Engineer: The target is a 4Fe-4S dicluster domain protein from the Terrabacteria group: MAKFLVKFNVDKCKGCELCVSVCPKNILAISTTEVNAKGYHPASITDMDSCIGCASCATICPDCVISIYAE

The starting binder is an antibody Fv: VH: EVQLVQSGAEVKKPGDSLKISCKGSGYTSTNVFIGWVRQKPGKGLEWMGIIYVDAGAKRYSPSSLGQVSISVDKSISTAYLQWSSLKASDTAMYYCARLKVSISGLLLSRYFDYWGQGTLVTVSS VL: QSVLTQPPSVSAAPGQKVTISCSGSNSNIGKRYVSWYQQLPETAPKLLIYENNQRPSGIPDRFSGSKSGTSATLGITGLQTGDEADYYCGTFDLSSAEYVFGTGTKVTVL

Modelled complex:
């Protein structure tokens, strides 16, 4: 069973929520507590173990914030 | 089998509106992106943008942003490319294509695996 | 938009080999898979090579791909008149977050 690691380059994120809208597992959200250097609330993942590795989030991101690795 | 069938050729005048379509079949809508690719007369392929069919999330190339609108009606598996006011410079062949996305080895793999037949748009003054 | 540079044209006699280069950068070819597309006259592009060197079903093994550093190469052996087409490389560019196509190469069979 493949597991996936999702990483965010939070300082590049502008909080546009595109990645949230394309996640089939609904495990992405804009952080309510973290603010990056430019004043945005960045994207985060709420349940890493549920990721299926589809990479839709990385594909739609206009700022290349998201990296996905298979383990 | 996967098919992308596009609407027919269009002859228009500057200032006209236009909406062209790309109907997909032979695949499920999960993790499906449709891209639009422009080819001006005698020129190469130029990516215009992509749309996620299921949720309608979309993004444009810099040259297309503010110039066209990409949309989808997922109930009929159809993506659209739309102009509110055509220019002569919009004369081109327009292709839709499915963007295949996966993790292969240690890298994201992204390529256009199926292409529509193209819609020729001619805008003449 | 970032540019993947290809020679404008290449030519060879039937049965010979041609190679088509595609020059990019560390933000695209250097870090991402390369695909190749064939566009026969008056037709839509078709996927020819994906993931640097993989052939989809129905593509004969006389078409091959490779990548080294920030450059990719398409090889066509046993050249046939039916191979006269425009060929485009393509990859994702991390610096602009865009898919980019090469400038295109016309193959002529002499």
């Amino acid at each position: 069973m493949a597991k996936f690691l999702v990483k965010f380059n939070v300082d590049k994120c502008k909080g546009c929520e595109l990645c949230v809208s394309v996640c089939p597992k609904n495990i992405l959200a804009i952080s309510t507590t973290e603010v990056n250097a430019k004043g945005y609330h960045p994207a985060s993942i709420t349940d890493m173990d549920s990721c299926i590795g589809c990479a839709s989030c990385a594909t739609i991101c206009p700022d290349c914030v998201i990296s996905i690795y298979a383990e | 089998e996967v098919q992308l069938v596009q609407s027919g050729a269009e002859v228009k005048k500057p200032g006209d509106s236009l909406k062209i379509s790309c109907k997909g079949s032979g695949y499920t809508s999960t993790n499906v992106f449709i891209g639009w690719v422009r080819q001006k007369p005698g020129k190469g392929l130029e990516w215009m943008g992509i749309i996620y069919v299921d949720a309608g999330a979309k993004r444009y190339s810099p040259s297309s942003l503010g110039q066209v609108s990409i949309s989808v009606d997922k109930s009929i598996s159809t993506a659209y490319l739309q102009w509110s006011s055509l220019k002569a410079s919009d004369t081109a062949m327009y292709y839709c294509a499915r963007l295949k996305v996966s993790i292969s080895g240690l890298l994201l793999s992204r390529y256009f695996d199926y292409w529509g037949q193209g819609t020729l748009v001619t805008v003449s003054s | 938009q970032s540019v993947l540079t290809q020679p404008p044209s290449v030519s060879a006699a039937p049965g010979q080999k041609v190679t088509i280069s595609c020059s990019g950068s560390n933000s695209n070819i250097g870090k991402r898979y390369v695909s190749w597309y064939q566009q026969l006259p008056e037709t839509a592009p078709k996927l020819l090579i994906y993931e640097n060197n993989q052939r989809p079903s129905g593509i004969p093994d006389r078409f091959s791909g490779s990548k080294s550093g920030t450059s990719a190469t398409l090889g066509i052996t046993g050249l046939q008149t039916g191979d006269e087409a425009d060929y485009y490389c393509g990859t994702f560019d991390l610096s602009s977050a865009e898919y980019v196509f090469g400038t295109g190469t016309k193959v002529t069979v002499l």

Where do they meet?

Analyst: Numbering each chain sequentially, the site centres on the target helix bearing Ser56, Thr59 and Ile60, which heavy Phe33 covers. Heavy CDR2 spans target Val22 and Pro62, heavy CDR3 reaches the strand residues Phe4 and Ile68, and light CDR3 also meets Pro62. All structures and effects here come from structure prediction, with no binding measurements behind them.

Engineer: With that design as the template, what does heavy A55I + A57V do?

Analyst: Predicted binding is about the same, so the template stays. Heavy Ile55 rests against target Ser21, which alanine only grazed, and heavy Val57 adds target Leu18 to its Ile60 contact. Heavy CDR3 loses contacts with target Gly53 and Ala55, however, which may offset the extra packing.

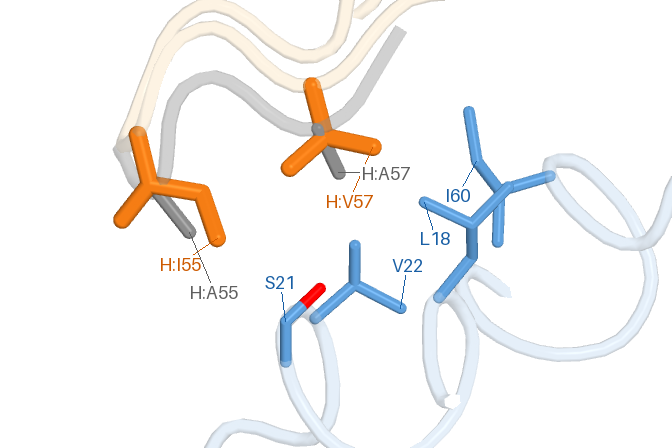
Heavy A55I + A57V is shown with target Leu18, Ser21, Val22 and Ile60, with old side chains gray, new ones orange and target residues blue. In every panel, a dashed line is a polar contact in that particular model; the text goes by what most predictions agree on, which may be fewer bonds.

Engineer: And light A97V?

Analyst: That mutant is predicted to bind worse and is dropped. Light Ala97 lies against target Pro62, whereas with valine the complex cannot be placed reliably. A branched side chain may be too bulky beside that target loop.

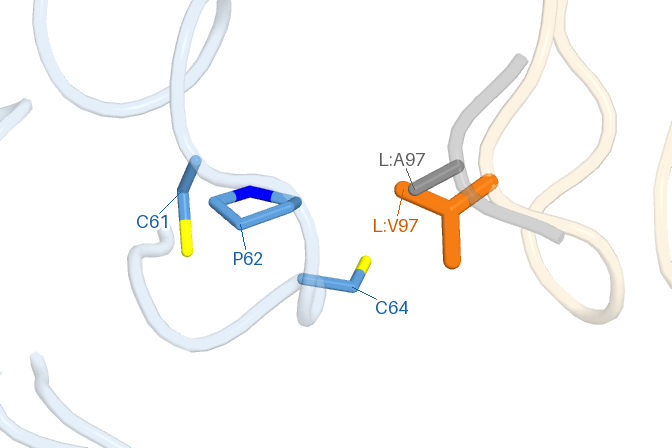
Light A97V is shown with target Cys61, Pro62 and Cys64.

Engineer: What about heavy Y52W + light A97G?

Analyst: It is a predicted loss. Heavy Tyr52 contacts target Val22 and Ser56 and hydrogen-bonds to the Val22 backbone, but the mutant's binding mode is uncertain. Tryptophan could crowd that spot, and glycine removes the methyl group that meets target Pro62. Either could be responsible.

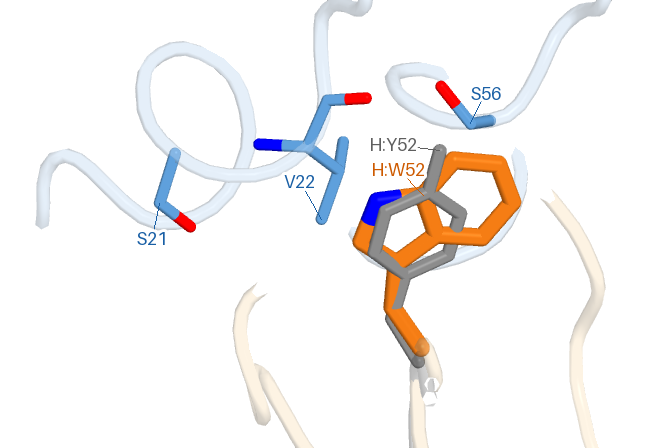
Heavy Y52W is shown with target Ser21, Val22 and Ser56.

Engineer: How does heavy Y52F + heavy G105P + light Y99W fare?

Analyst: Predicted binding is stronger, and this becomes the template. Heavy Phe52 gives up the hydrogen bond but still covers target Val22 and Ser56, suggesting that the ring matters more than the hydroxyl. Light Trp99 reaches target Thr59, where the smaller tyrosine had no lasting contact, and light Phe92 picks up target Cys64. Heavy Pro105 stays off the target, though it may stiffen its loop. No single mutation can take the credit.

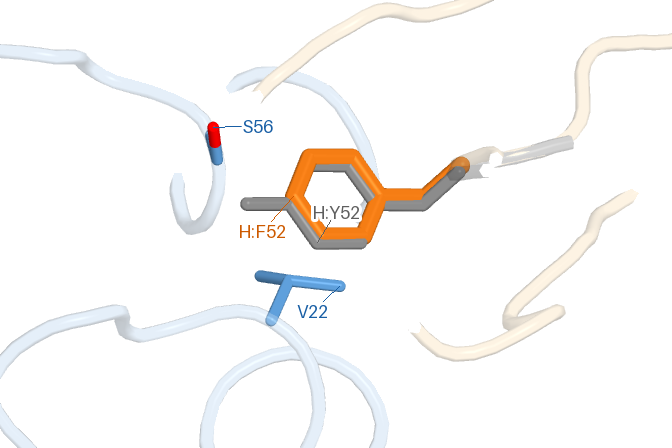
Heavy Y52F is shown with target Val22 and Ser56.

Engineer: What comes of heavy D54N + L106Y?

Analyst: A predicted gain, and both are carried forward. Heavy position 54 loses its charge without engaging the target, while heavy Tyr106 now brushes the target strand from Ile68 to Ala70. Elsewhere, heavy Ala55 meets target Ser21, heavy Val101 regains target Ala55, and heavy Arg110 hydrogen-bonds to target Thr59. The benefit may come indirectly, from how the loops settle.

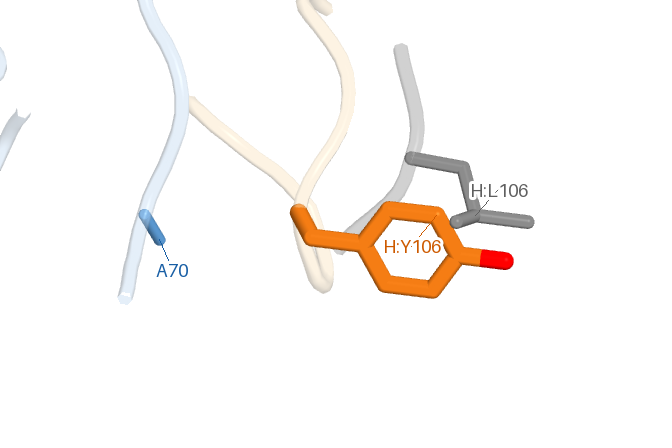
Heavy L106Y is shown with target Ala70.

Engineer: And heavy R59Y + L99Y + Y106F?

Analyst: The predicted loss is large, so the template stands. Heavy Arg59 hydrogen-bonds to the backbone of target Thr59 and Ile60 and lies along Ile60 and Pro62, while the other two positions only skim the target. Arginine suits exposed carbonyls at a helix end, so its removal is a plausible cause, but the mutations are not separated and the mutant has no dependable structure.

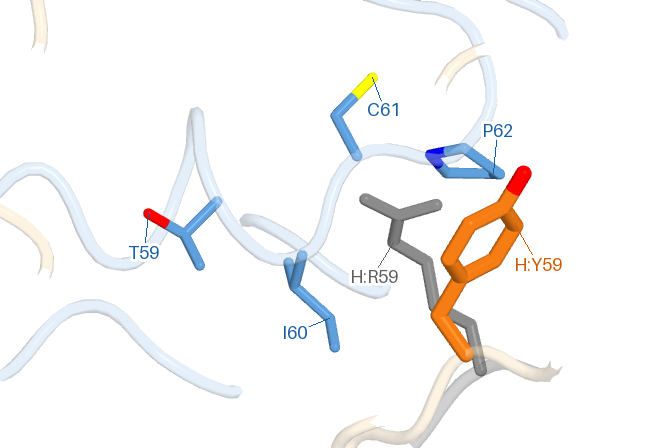
Heavy R59Y is laid onto the template's pose beside target Thr59, Ile60, Cys61 and Pro62.

Engineer: What does heavy L107P do?

Analyst: The predicted effect is neutral, and leucine stays. Neither side chain holds a contact with the target here. Heavy Ile103 gains target Gly53 and heavy Tyr106 gains target Tyr69, while heavy Arg110 loses its hydrogen bond, so the loop seems to adjust without net benefit.

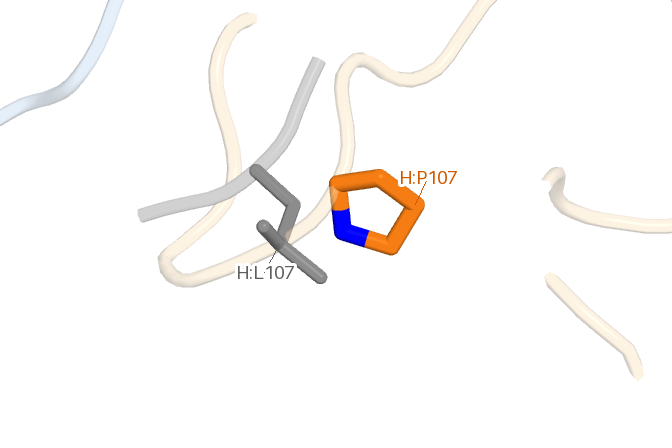
Heavy L107P is shown with no target residue near enough to draw.

Engineer: How about heavy K58Y + heavy L108E + light A97D?

Analyst: It is predicted to bind far worse and is discarded. Heavy position 58 remains marginal. Heavy Glu108 bonds to the backbone of target Ile68, where leucine grazed Ala55 and Ala58. Light Asp97 trades target Pro62 for Cys64 and a bond to the Asp63 backbone. Meanwhile heavy Arg59 shifts a bond from target Ile60 to Cys61 and leaves Pro62, and heavy Phe52 leaves target Ser56. New hydrogen bonds apparently cannot repay the disturbed packing, or perhaps the cost of stripping water from two carboxylates.

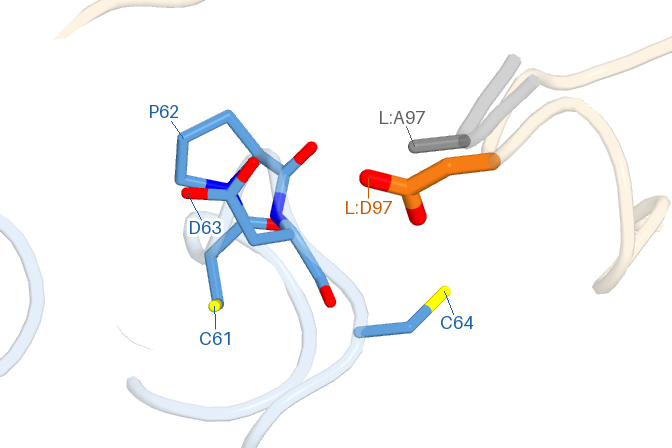
Light A97D is shown with target Cys61, Pro62, Asp63 and Cys64.

Engineer: And light L94K?

Analyst: Predicted binding hardly moves, so the template is unchanged. Lysine touches target Cys64 as leucine does, probably through its hydrocarbon stem. The bond from heavy Arg110 to target Thr59 disappears again at no evident cost.

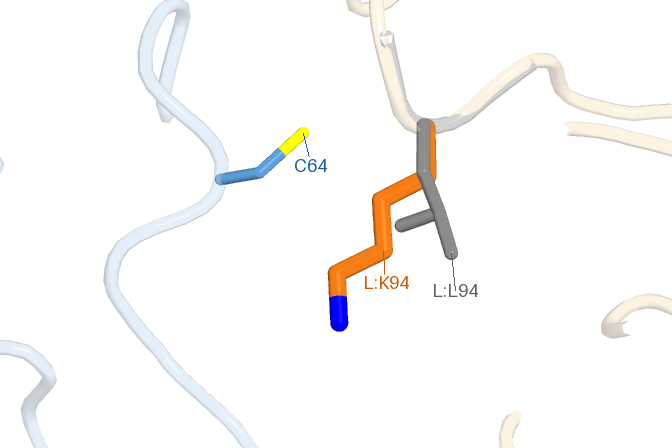
Light L94K is shown with target Cys64.

Engineer: What happens with heavy F33Y + heavy R110Y + light F92D?

Analyst: The predicted effect is strongly negative, and none is kept. In the template, heavy Phe33 covers the target helix, heavy Arg110 bonds to target Thr59, and light Phe92 rests on target Cys64. Adding a hydroxyl or a charge to nonpolar contacts could be costly, but the mutant's placement is too uncertain to assign a cause.

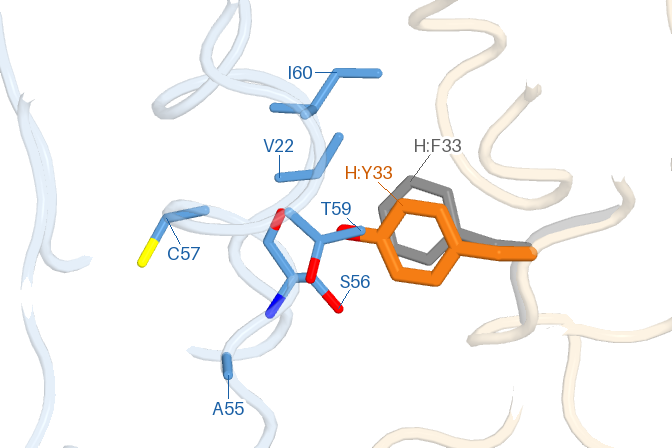
Heavy F33Y is laid onto the template's pose near target Val22, Ser56, Thr59 and Ile60.

Engineer: What about heavy I103L?

Analyst: It is predicted to bind about equally, and isoleucine stays. Leucine keeps target Phe4, Ile68 and Ala70 and adds Tyr69, while the heavy Arg110 bond drops out. This hydrophobic patch seems to accept either isomer.

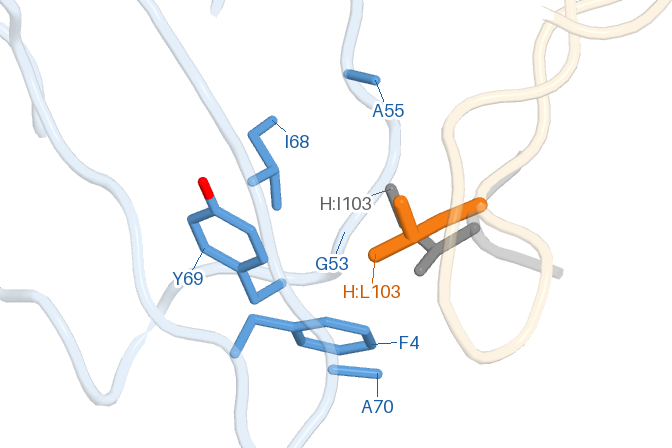
Heavy I103L is shown with target Phe4, Ile68, Tyr69 and Ala70.

Engineer: And light L94S?

Analyst: There is no real predicted change, and it is not adopted. Serine scarcely reaches target Cys64, where leucine makes full contact. With lysine also tolerated, this contact probably contributes little.

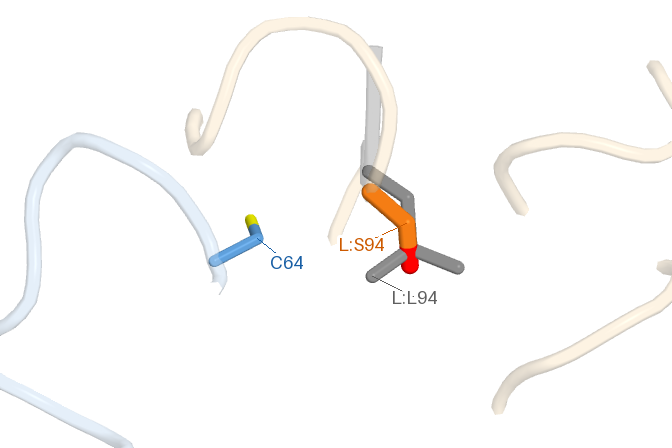
Light L94S is shown with target Cys64.

Engineer: How does heavy R110D fare?

Analyst: It is predicted to bind better and becomes the template. Arginine both touches and hydrogen-bonds to target Thr59, whereas aspartate has no persistent target contact. Its neighbours do more instead: heavy Val101 meets target Thr59, heavy Leu108 meets target Ala55, and heavy Tyr106 forms a backbone-to-backbone hydrogen bond with target Ala70. The shorter side chain may let the loop sit closer, though the charge reversal could also matter.

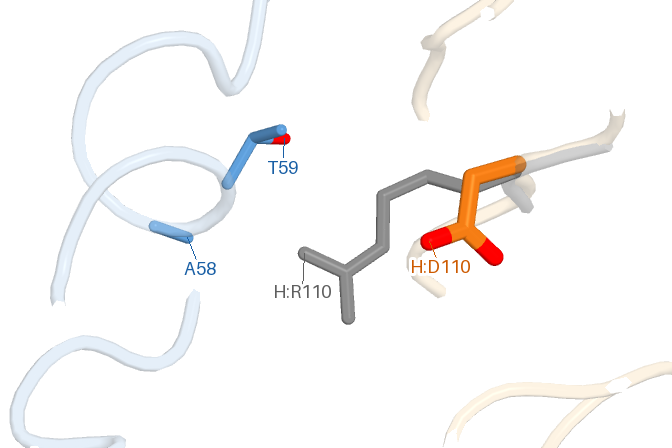
Heavy R110D is shown with target Ala58 and Thr59.

Engineer: What does heavy F33L + V101F + P105V do?

Analyst: Predicted binding is much weaker, so the template holds. Heavy Leu33 only grazes target Thr59, where phenylalanine spanned Ser56, Thr59 and Ile60. Heavy Phe101 adds target Cys54 and Ser56, and heavy Val105 loses proline's faint touch on target Ala70. Heavy Arg59 also loses its bond to target Thr59. The new ring may displace the helix contacts, but its effect is not isolated.

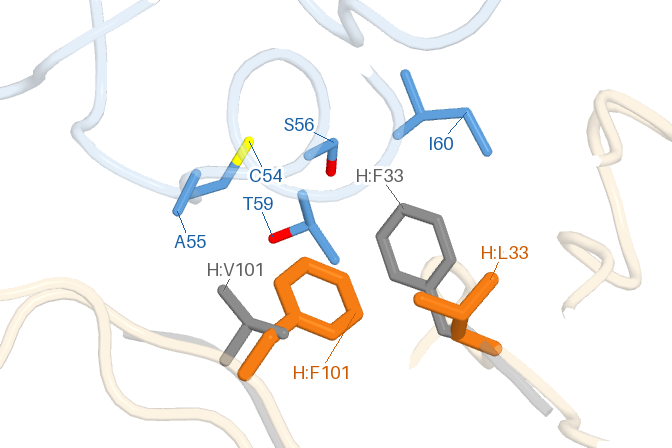
Heavy F33L + V101F is shown with target Cys54, Ala55, Ser56, Thr59 and Ile60.

Engineer: And heavy F33M?

Analyst: That is a predicted loss. Methionine retains only target Thr59. Heavy Asn31 bonds to target Ser56 and heavy Phe52 spreads onto Thr59 and Ile60, but heavy Ile50, Ala55 and Arg59 lose target Ile60, Ser21 and Cys61, respectively. The rearrangement seems not to make up for the ring.

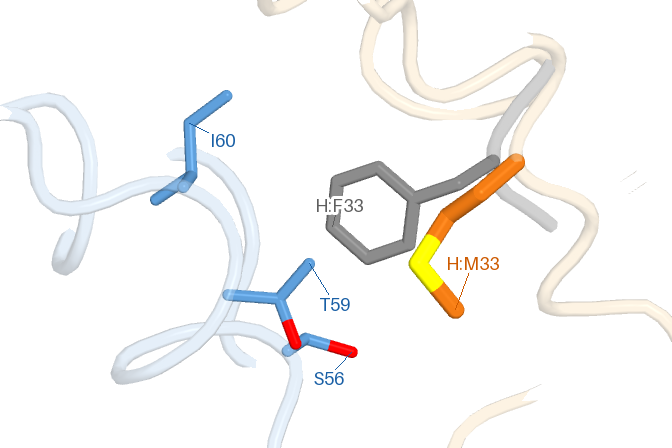
Heavy F33M is shown with target Ser56, Thr59 and Ile60.

Engineer: What about heavy F33I?

Analyst: Predicted binding is roughly level, and phenylalanine stays. Isoleucine merely brushes target Thr59, while heavy Asn31 and Phe52 fill in as they do with methionine. An aromatic ring is therefore not essential, though the contacts do not clearly explain why isoleucine fares better than methionine.

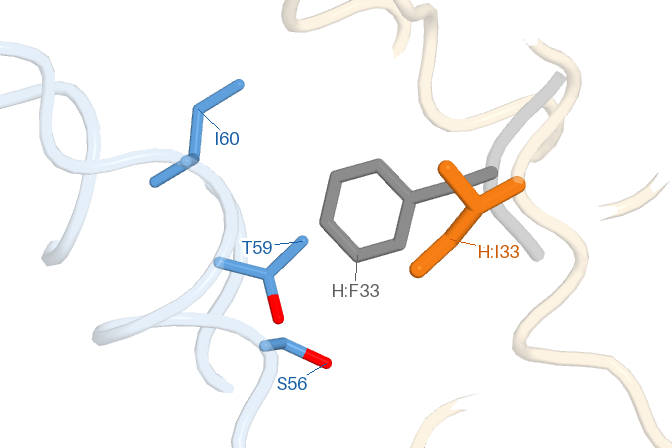
Heavy F33I is shown with target Ser56, Thr59 and Ile60.

Engineer: And heavy F33H?

Analyst: It gives a large predicted loss. Histidine skims target Ser56 and Thr59 and leaves Ile60. Heavy Ile50 also loses target Ile60, and heavy Arg59 loses its Thr59 backbone bond. A polar ring probably suits this largely nonpolar spot poorly.

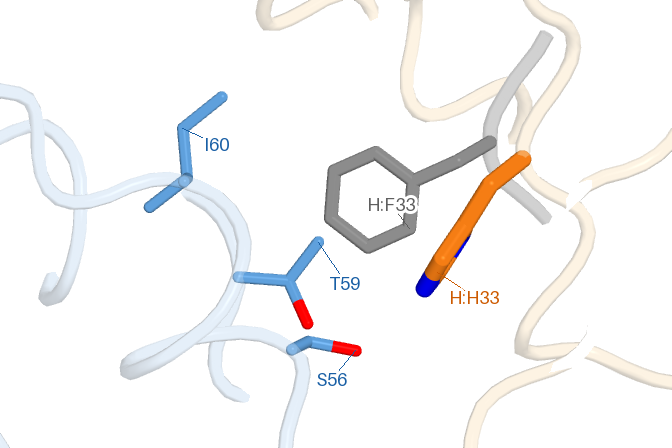
Heavy F33H is shown with target Ser56, Thr59 and Ile60.

Engineer: Which design comes out best overall?

Analyst: The one carrying heavy Y52F + D54N + G105P + L106Y + R110D and light Y99W. It has a confidently modelled interface and is predicted to bind far better than the start: VH: EVQLVQSGAEVKKPGDSLKISCKGSGYTSTNVFIGWVRQKPGKGLEWMGIIFVNAGAKRYSPSSLGQVSISVDKSISTAYLQWSSLKASDTAMYYCARLKVSISPYLLSDYFDYWGQGTLVTVSS VL: QSVLTQPPSVSAAPGQKVTISCSGSNSNIGKRYVSWYQQLPETAPKLLIYENNQRPSGIPDRFSGSKSGTSATLGITGLQTGDEADYYCGTFDLSSAEWVFGTGTKVTVL

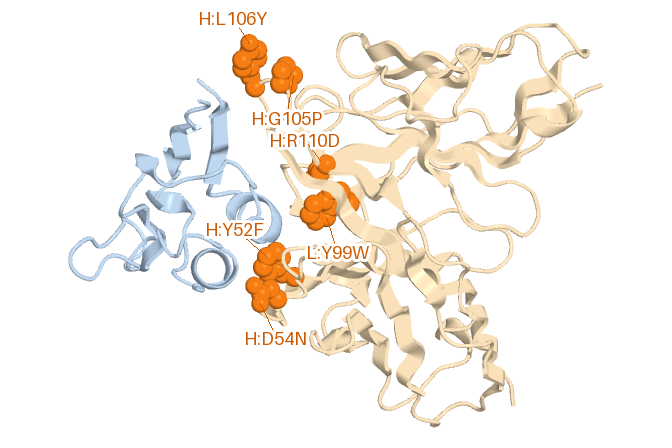
The final complex is shown with the target pale blue, the binder pale orange and the side chains that differ from the start as orange spheres.

Engineer: So what does this target want from a binder?

Analyst: The predictions favor nonpolar cover over the target helix from Ser56 to Ile60, supplied by heavy Phe33, Ile50, Phe52 and Val101 and light Trp99, with heavy Arg59 bonding to the backbone at the helix end. On the target strands, they favor isoleucine or leucine at heavy 103 and a loop that lets heavy Tyr106 pair with the backbone of target Ala70. At heavy 110 they prefer aspartate to arginine, despite the lost direct contact. Light 94 is permissive, while light 97 is best left as alanine.

They argue against histidine or methionine at heavy 33, although isoleucine is tolerated. Less certainly, since the evidence comes from combined mutations, they also discourage replacing heavy Arg59, enlarging heavy 52 or 101, and putting acidic side chains at heavy 108, light 92 or light 97.